The starting design is a nanobody against a nucleotidyltransferase from Cyanobacteriota.

Target sequence: MKIDELLHEKREKILQIAQKHGAYNVRIFDLGVQDKPQLDEEVDFLVNLEPERSLLDQGGLLMELRDLLGCEVYVFTEAGLQEDYRDRVLKEAIPV

Starting nanobody: QVQLVESGGGLVQAGGSLRLSCTASGYTKSLKIYAWYRQAPGKERELVAAISTSGSTKYADSVKGRFTISRDNTKNTVSLQMDSLKPEDTAVYYCNAFNLYNGPGDQKIFWGQGTQVTVSS

Co-folded model of the target and the binder:
């Protein structure tokens, strides 16, 4: 199953898991490593976290999404994006 | 480059106690989260407890009040004190550690080999 089809099939569960951890505005993006993008088995999520949430919520979200999707998953927040790619990620991220 | 070694598992009667320990070695200064997960036969792996390097903790509802996670920075050791054990706590317990940098490729996740905990009735 291709990643975009998997994300579509699991969309409701992705959003439920995100809400459980206080995450909202759930988006995906492709960093676009032009030399060798091998992203069919990787999903990069961009989220916002409610103010009272901690690193443990972000880590728990990452782990549950990996279990749900069965592939490499990374979870990023806007506040923590490194300057080198922050503007591009924010511009290119697409809602789940 | 990071190795996690668990100890302290075993067989115990219901109502008893065990203390699990996990020692991290290698390049550990970047690690921010330590956790214990468990997996019982025929069940999915579940979070038991987590602790951050700042001291924040989180527990599964099923273990609150019975289990305590703690960390010793000087020995790079995370421990899980398990009291009032029940047969449903029977599982393989895994130590987990990682960092959540907000950069691509920075989120490396490490697991221990697992240690069996068996609680007899």
């Amino acid at each position: 199953m291709k990643i975009d089809e998997l994300l579509h099939e699991k969309r409701e569960k992705i959003l439920q898991i995100a809400q459980k951890h206080g995450a909202y505005n759930v988006r995906i993006f492709d960093l676009g490593v032009q030399d060798k993008p091998q992203l069919d088995e990787e999903v990069d999520f961009l989220v916002n976290l409610e103010p009272e949430r901690s690193l443990l919520d972000q880590g728990g979200l990452l782990m549950e999404l990996r279990d749900l999707l069965g592939c490499e998953v990374y979870v990023f927040t806007e506040a923590g994006l490194q300057e080198d790619y922050r503007d591009r990620v924010l511009k290119e991220a697409i809602p789940v | 480059q990071v190795q996690l070694v668990e100890s302290g598992g075993g067989l115990v009667q219901a109502g008893g106690s065990l203390r699990l320990s996990c020692t991290a070695s290698g390049y550990t200064k970047s690690l921010k989260i330590y956790a214990w997960y468990r997996q019982a036969p025929g069940k999915e792996r579940e979070l038991v407890a987590a602790i951050s390097t700042s001291g924040s903790t989180k527990y599964a509802d099923s273990v609150k009040g019975r289990f305590t996670i703690s960390r010793d920075n000087t020995k790079n050791t995370v421990s899980l004190q398990m009291d009032s054990l029940k047969p449903e706590d029977t599982a393989v317990y895994y130590c987990n550690a990682f960092n959540l940098y907000n950069g691509p490729g920075d989120q490396k996740i490490f697991w221990g080999q697992g240690t069996q905990v068996t609680v007899s009735s």

The nanobody's CDR1 and CDR2 meet the target around Leu55 and Leu56, at the start of a helix, while its framework reaches Met63 and Asp67 farther along. CDR3 lies against that helix and extends toward the target's Tyr74 and Tyr85. Numbering is sequential along each chain, following no antibody scheme. All structures and outcomes here are computed from models of the binding interface, not measured.

## Variant 1: L100E and N102Q

Q: In CDR3, Leu100 rests against the target's Leu55, Gln58 and Gly59, and Asn102 against its Gly80. What do L100E and N102Q do?

A: Predicted affinity is much lower, and no reliable pose emerges. Burying a charge where leucine sat may be costly, though the two substitutions cannot be separated.

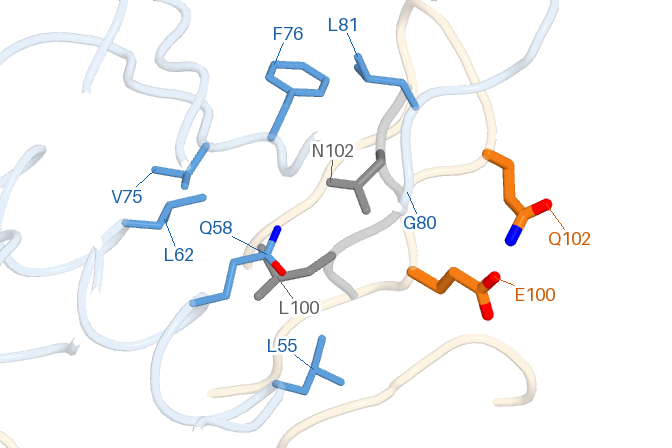
L100E and N102Q laid onto the parent's pose, with old side chains gray, new ones orange and target residues, including Leu55, Gln58 and Gly80, blue. Each close-up shows one of several predicted models, with close polar atoms joined by dashes; the discussion ignores those that don't recur across predictions.

## Variant 2: K32N and G103N

Q: Lys32 in CDR1 contacts the target's Leu55, while Gly103 in CDR3 only grazes its Phe76, Gln82 and Tyr85. How do K32N and G103N fare?

A: They bring a predicted gain, and this variant becomes the parent. Asn32 keeps the Leu55 contact, while Asn103 hydrogen-bonds to Gln82 and leans on Tyr85. The binder's Pro104 and Gln107 also gain contacts with target Phe29 and Phe76, respectively, suggesting a better-seated loop.

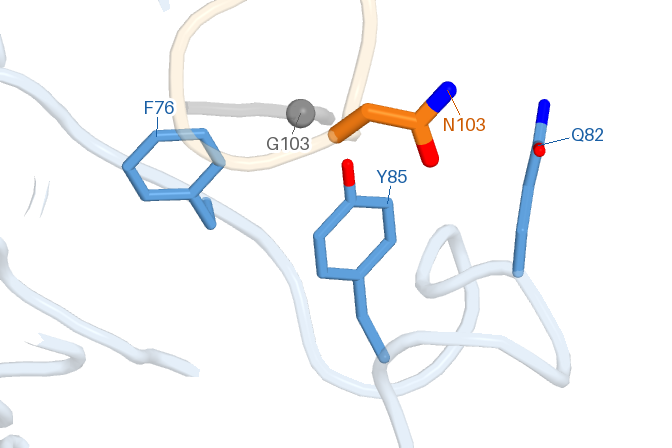
G103N beside target Phe76, Gln82 and Tyr85.

## Variant 3: S56D and Y101S

Q: Ser56 in CDR2 brushes the target's Leu56, and Tyr101 in CDR3 its Phe76. What follows from S56D and Y101S?

A: The modelled interaction gets stronger, and both are carried forward. Asp56 sits more firmly against Leu56, which may help. Ser101 stays marginal, and the binder's Asn102 loses contact with target Phe76 and Thr77.

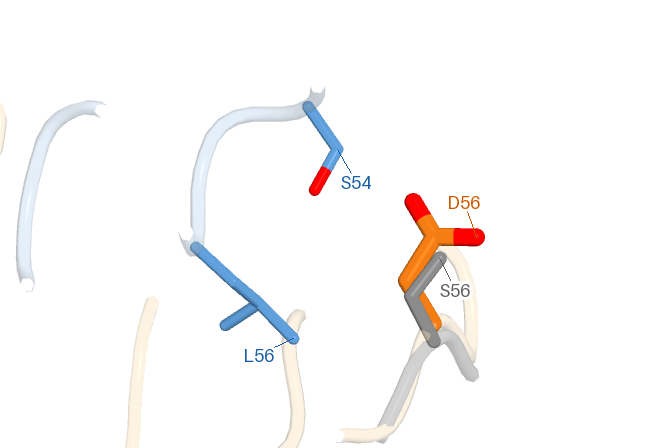
S56D beside target Ser54 and Leu56.

## Variant 4: F98Y and I109W

Q: In CDR3, Phe98 covers the target's Gly59 and Met63, and Ile109 meets its Leu62, Arg66 and Tyr74. What happens with F98Y and I109W?

A: The predicted loss is large. Tyr98 adds a hydrogen bond to Gly59's backbone and Trp109 reaches Met63, so the contacts do not explain it. Crowding against the helix is one possibility.

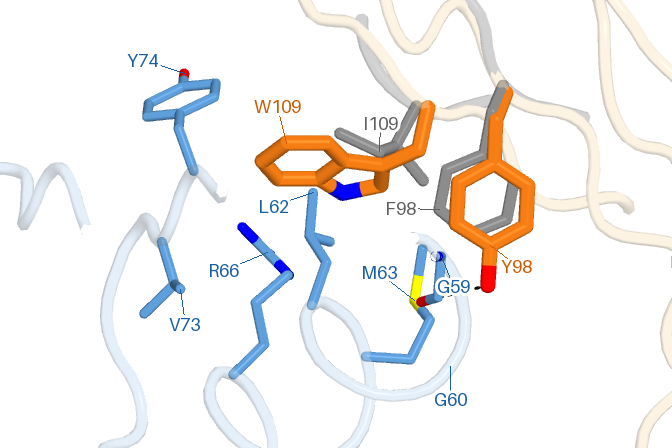
F98Y and I109W among target residues including Gly59, Met63, Arg66 and Tyr74.

## Variant 5: D56E

Q: The binder's Asp56 lies against target Leu56. Does lengthening it through D56E matter?

A: Predicted affinity is essentially unchanged, so Asp56 stays. Glu56 keeps that contact and hydrogen-bonds to target Ser54, but either acid seems to serve.

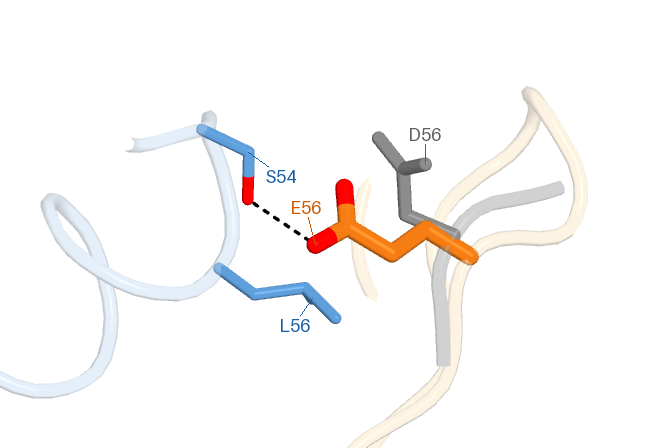
D56E with target Ser54 and Leu56.

## Variant 6: N32Q and D56K

Q: The binder's Asn32 and Asp56 touch target Leu55 and Leu56, respectively. What about N32Q with the charge reversal D56K?

A: The modelled interaction gets much weaker. Gln32 still meets Leu55, but the binder's Leu100 no longer does, and Lys56 only skims target Ser54 and Leu56. Looser packing on these leucines, from either substitution, may be responsible.

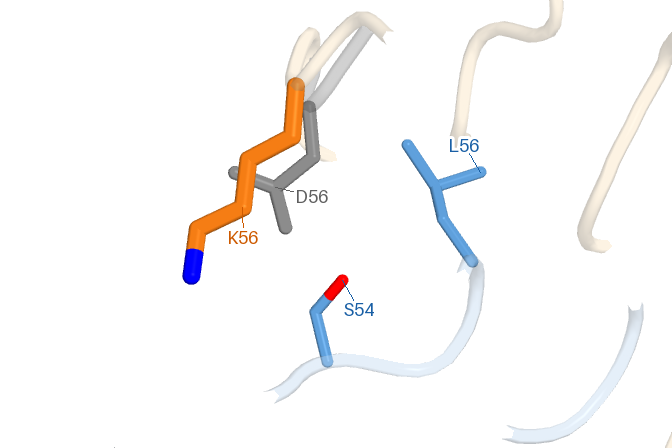
D56K near target Ser54 and Leu56.

## Variant 7: I33F and L100F

Q: Ile33 in CDR1 contacts the target's Leu55 and Leu56, and Leu100 in CDR3 its Leu55 and Gln58. How do I33F and L100F compare?

A: Predicted affinity is far lower. Phe100 keeps leucine's partners, but Phe33 loses Leu55. The binder's Ser52 and Ile109 also leave target Leu56 and Tyr74. The rings may be too bulky here.

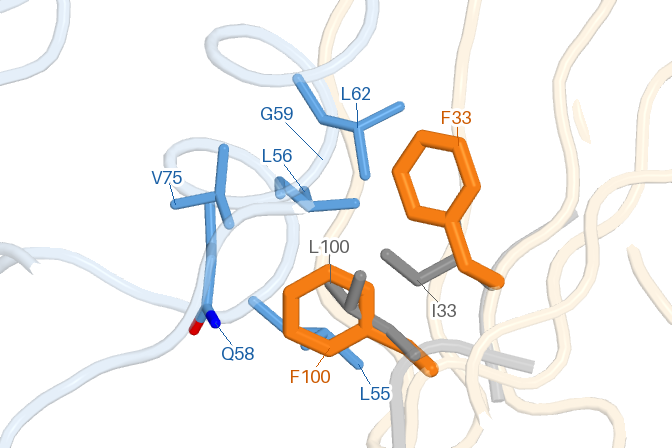
I33F and L100F around target Leu55, Leu56 and Gln58.

## Variant 8: N103I

Q: The binder's Asn103 hydrogen-bonds to target Gln82 and touches Tyr85. What does the nonpolar substitution N103I do?

A: Predicted affinity is higher, making this the parent. Ile103 nestles against Gln82 and Tyr85. The binder's Asn102 and Pro104 now reach target Leu81, and Asn102 forms a backbone-to-backbone hydrogen bond with Gln82. Hydrophobic packing and a closer loop probably outweigh the lost side-chain bond.

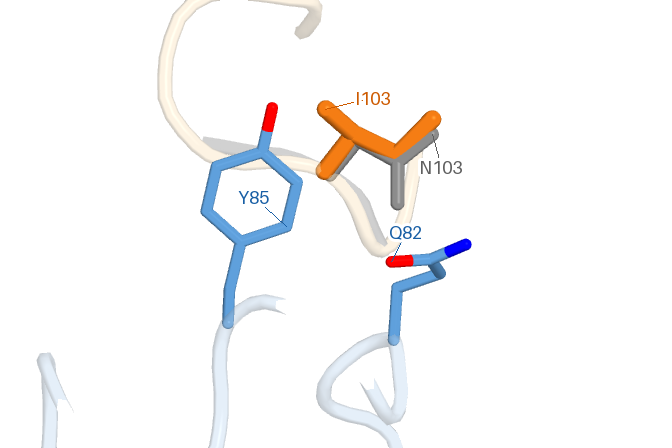
N103I beside target Gln82 and Tyr85.

## Variant 9: K58Y and K108R

Q: Lys58 in CDR2 forms a salt bridge with target Asp57, while Lys108 in CDR3 has no lasting contact. What comes of K58Y and K108R?

A: The modelled interaction holds level, and the parent stays. Tyr58 only grazes target Leu56, and Arg108 finds no partner. The salt bridge appears dispensable.

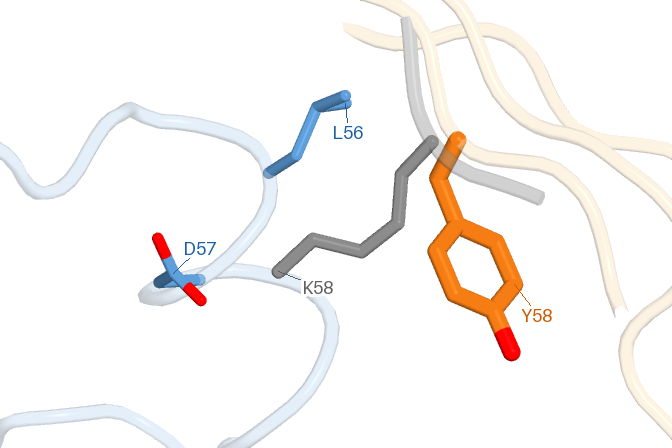
K58Y near target Leu56 and Asp57.

## Variant 10: S54D and F98Q

Q: The binder's Ser54, in CDR2, makes no consistent contact, while its Phe98 covers target Gly59 and Met63. Where do S54D and F98Q lead?

A: Predicted affinity hardly moves, and neither is kept. Asp54 remains unengaged, and Gln98 holds only Met63, suggesting that the ring is not essential.

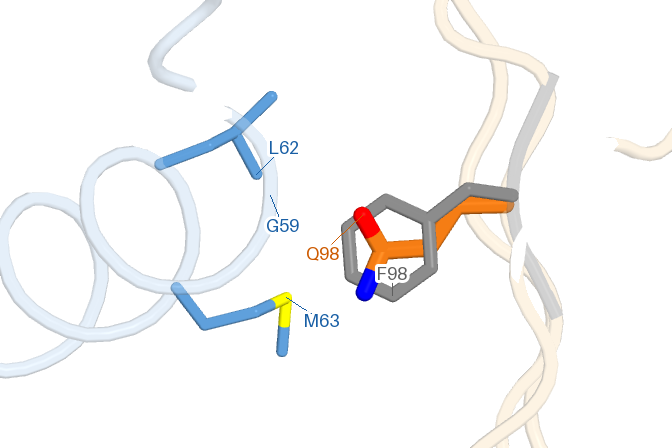
F98Q with target Gly59, Leu62 and Met63.

## Variant 11: F98V and P104A

Q: In CDR3, Phe98 lies over the target's Gly59 and Met63, and Pro104 among its Phe29, Leu31, Phe76, Leu81 and Tyr85. What do F98V and P104A bring?

A: The result is a predicted loss. Val98 scarcely reaches target Leu62 and Met63, Ala104 has no stable contact, and the binder's Asn102 loosens. Vacating proline's hydrophobic patch is a likely cause, though valine may contribute.

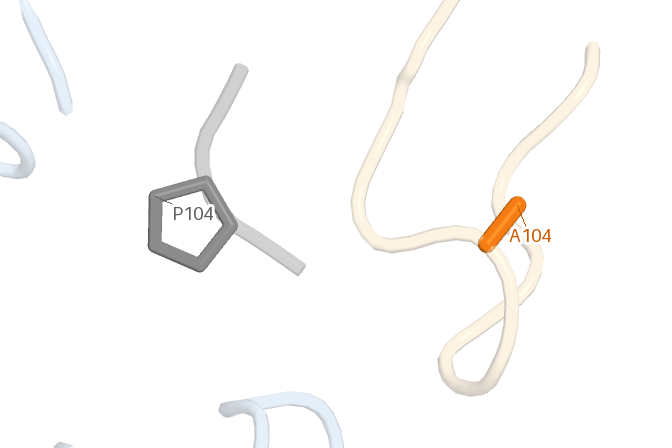
P104A, with the parent laid onto the new pose and no target residue close enough to draw.

## Variant 12: K108R

Q: The binder's Lys108 has no regular partner on the target. What does K108R do alone?

A: There is no clear predicted gain or loss, and lysine stays. Arg108 is equally unengaged, probably facing solvent.

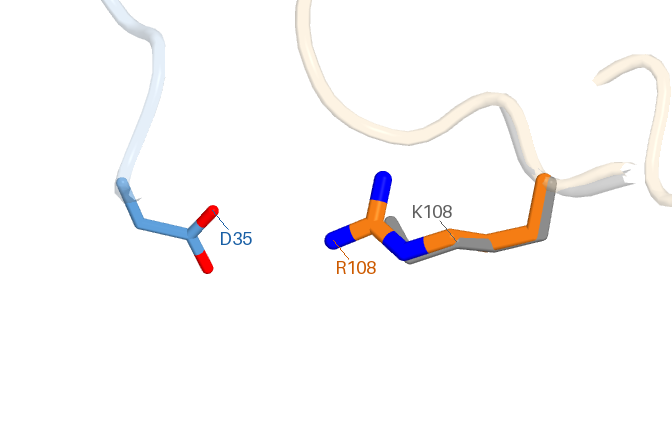
K108R with target Asp35.

## Variant 13: I109V

Q: The binder's Ile109 touches target Leu62, Arg66 and Tyr74. Does trimming it through I109V matter?

A: Predicted affinity stays about the same, and the parent is retained. Val109 gives up Tyr74 but keeps Leu62 and Arg66, which apparently suffice.

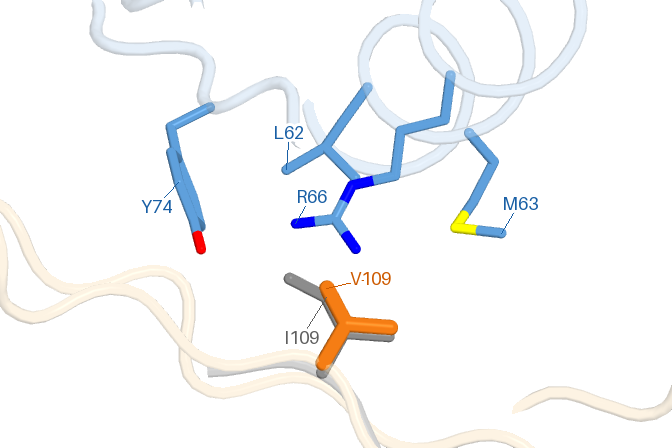
I109V among target Leu62, Met63, Arg66 and Tyr74.

## Variant 14: S52Y and I103V

Q: Ser52 in CDR2 adjoins the target's Leu56, and Ile103 in CDR3 its Gln82 and Tyr85. How do S52Y and I103V fare?

A: A large predicted loss follows, with no dependable pose. Tyrosine may not fit in serine's space, although shortening residue 103 could also matter.

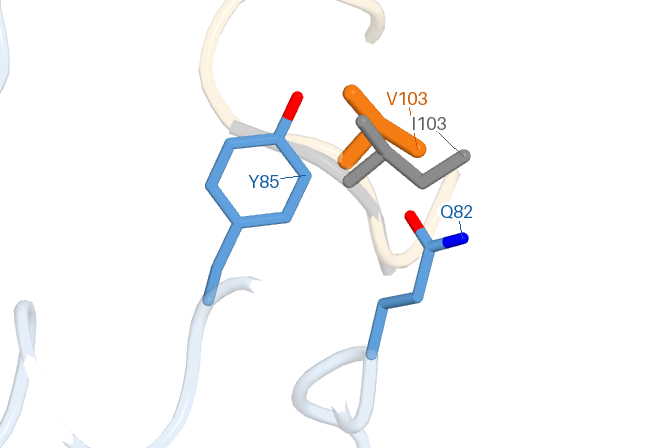
I103V with target Gln82 and Tyr85.

## Variant 15: G105S

Q: Gly105 in CDR3 only brushes target Phe76. What happens when G105S adds a side chain?

A: The modelled interaction gets far weaker. Ser105 hydrogen-bonds to target Glu42, while the binder's Ile109 loses target Tyr74. Since I109V sheds that contact harmlessly, the contacts explain little. The loop may need a backbone shape that glycine allows.

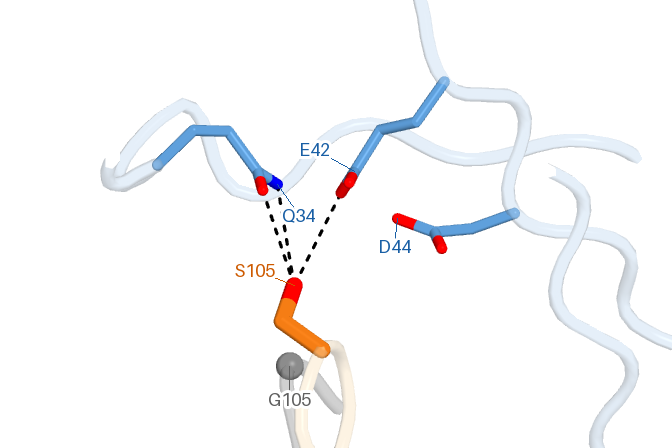
G105S near target Gln34, Glu42 and Asp44.

## Variant 16: Q107M

Q: Gln107 in CDR3 lies against the target's Tyr74 and Phe76 and hydrogen-bonds to its Val75 backbone. What does Q107M do?

A: Predicted affinity is lower. Met107 touches target Leu62 and Tyr74 but loses the hydrogen bond. The binder's Asn102 trades bonds to target Gly80 and Gln82 for Gln58 and Thr77, suggesting that Gln107 helps position the loop.

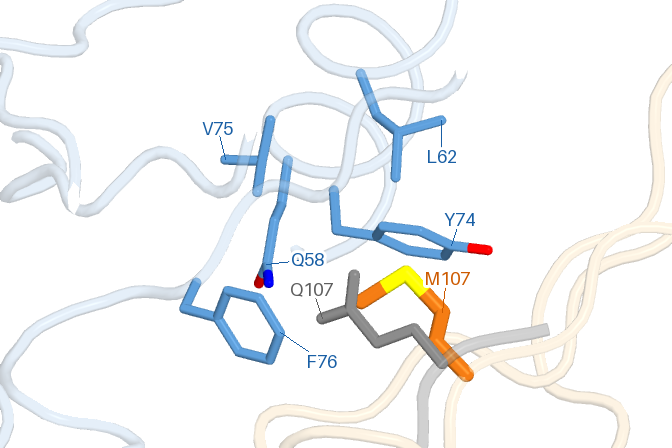
Q107M among target Gln58, Leu62, Tyr74, Val75 and Phe76.

## What the target wants

The best design is variant 8, carrying K32N, S56D, Y101S and isoleucine in place of Gly103. Its predicted affinity is much higher than the starting design's, and its interface is modelled with confidence.

Final nanobody: QVQLVESGGGLVQAGGSLRLSCTASGYTKSLNIYAWYRQAPGKERELVAAISTSGDTKYADSVKGRFTISRDNTKNTVSLQMDSLKPEDTAVYYCNAFNLSNIPGDQKIFWGQGTQVTVSS

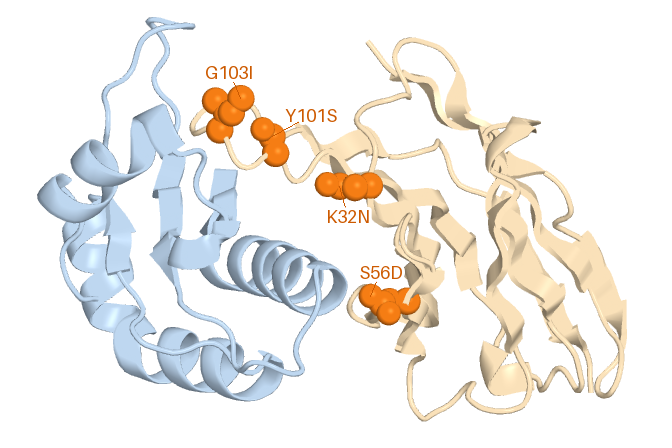
The final complex, with the target pale blue, the binder pale orange and side chains that differ from the start as orange spheres.

The predictions favor a CDR3 that combines nonpolar packing with hydrogen bonds to the target's backbone. The binder's Ile103 covers target Gln82 and Tyr85, and its Pro104 fills the neighboring hydrophobic patch. Its polar Asn102 and Gln107 bond to the backbone, and its Gly105 is best left without a side chain.

Along the target's helix, the favored binder keeps aliphatic Ile33 and Leu100, compact Asn32 and Ser52, and an acid at 56. Its position 98 accepts phenylalanine or glutamine, and 109 isoleucine or valine, while 58 and 108 tolerate the changes tried. Framework Tyr37 and Trp111 rest on target Met63, and Arg45 pairs with target Asp67, though no variant tests them.

The predictions disfavor bulkier aromatics at binder positions 33, 52, 98, 100 and 109, an acid at 100, lysine at 56 and alanine at 104. Each of these warnings comes from paired substitutions, so the individual blame remains uncertain.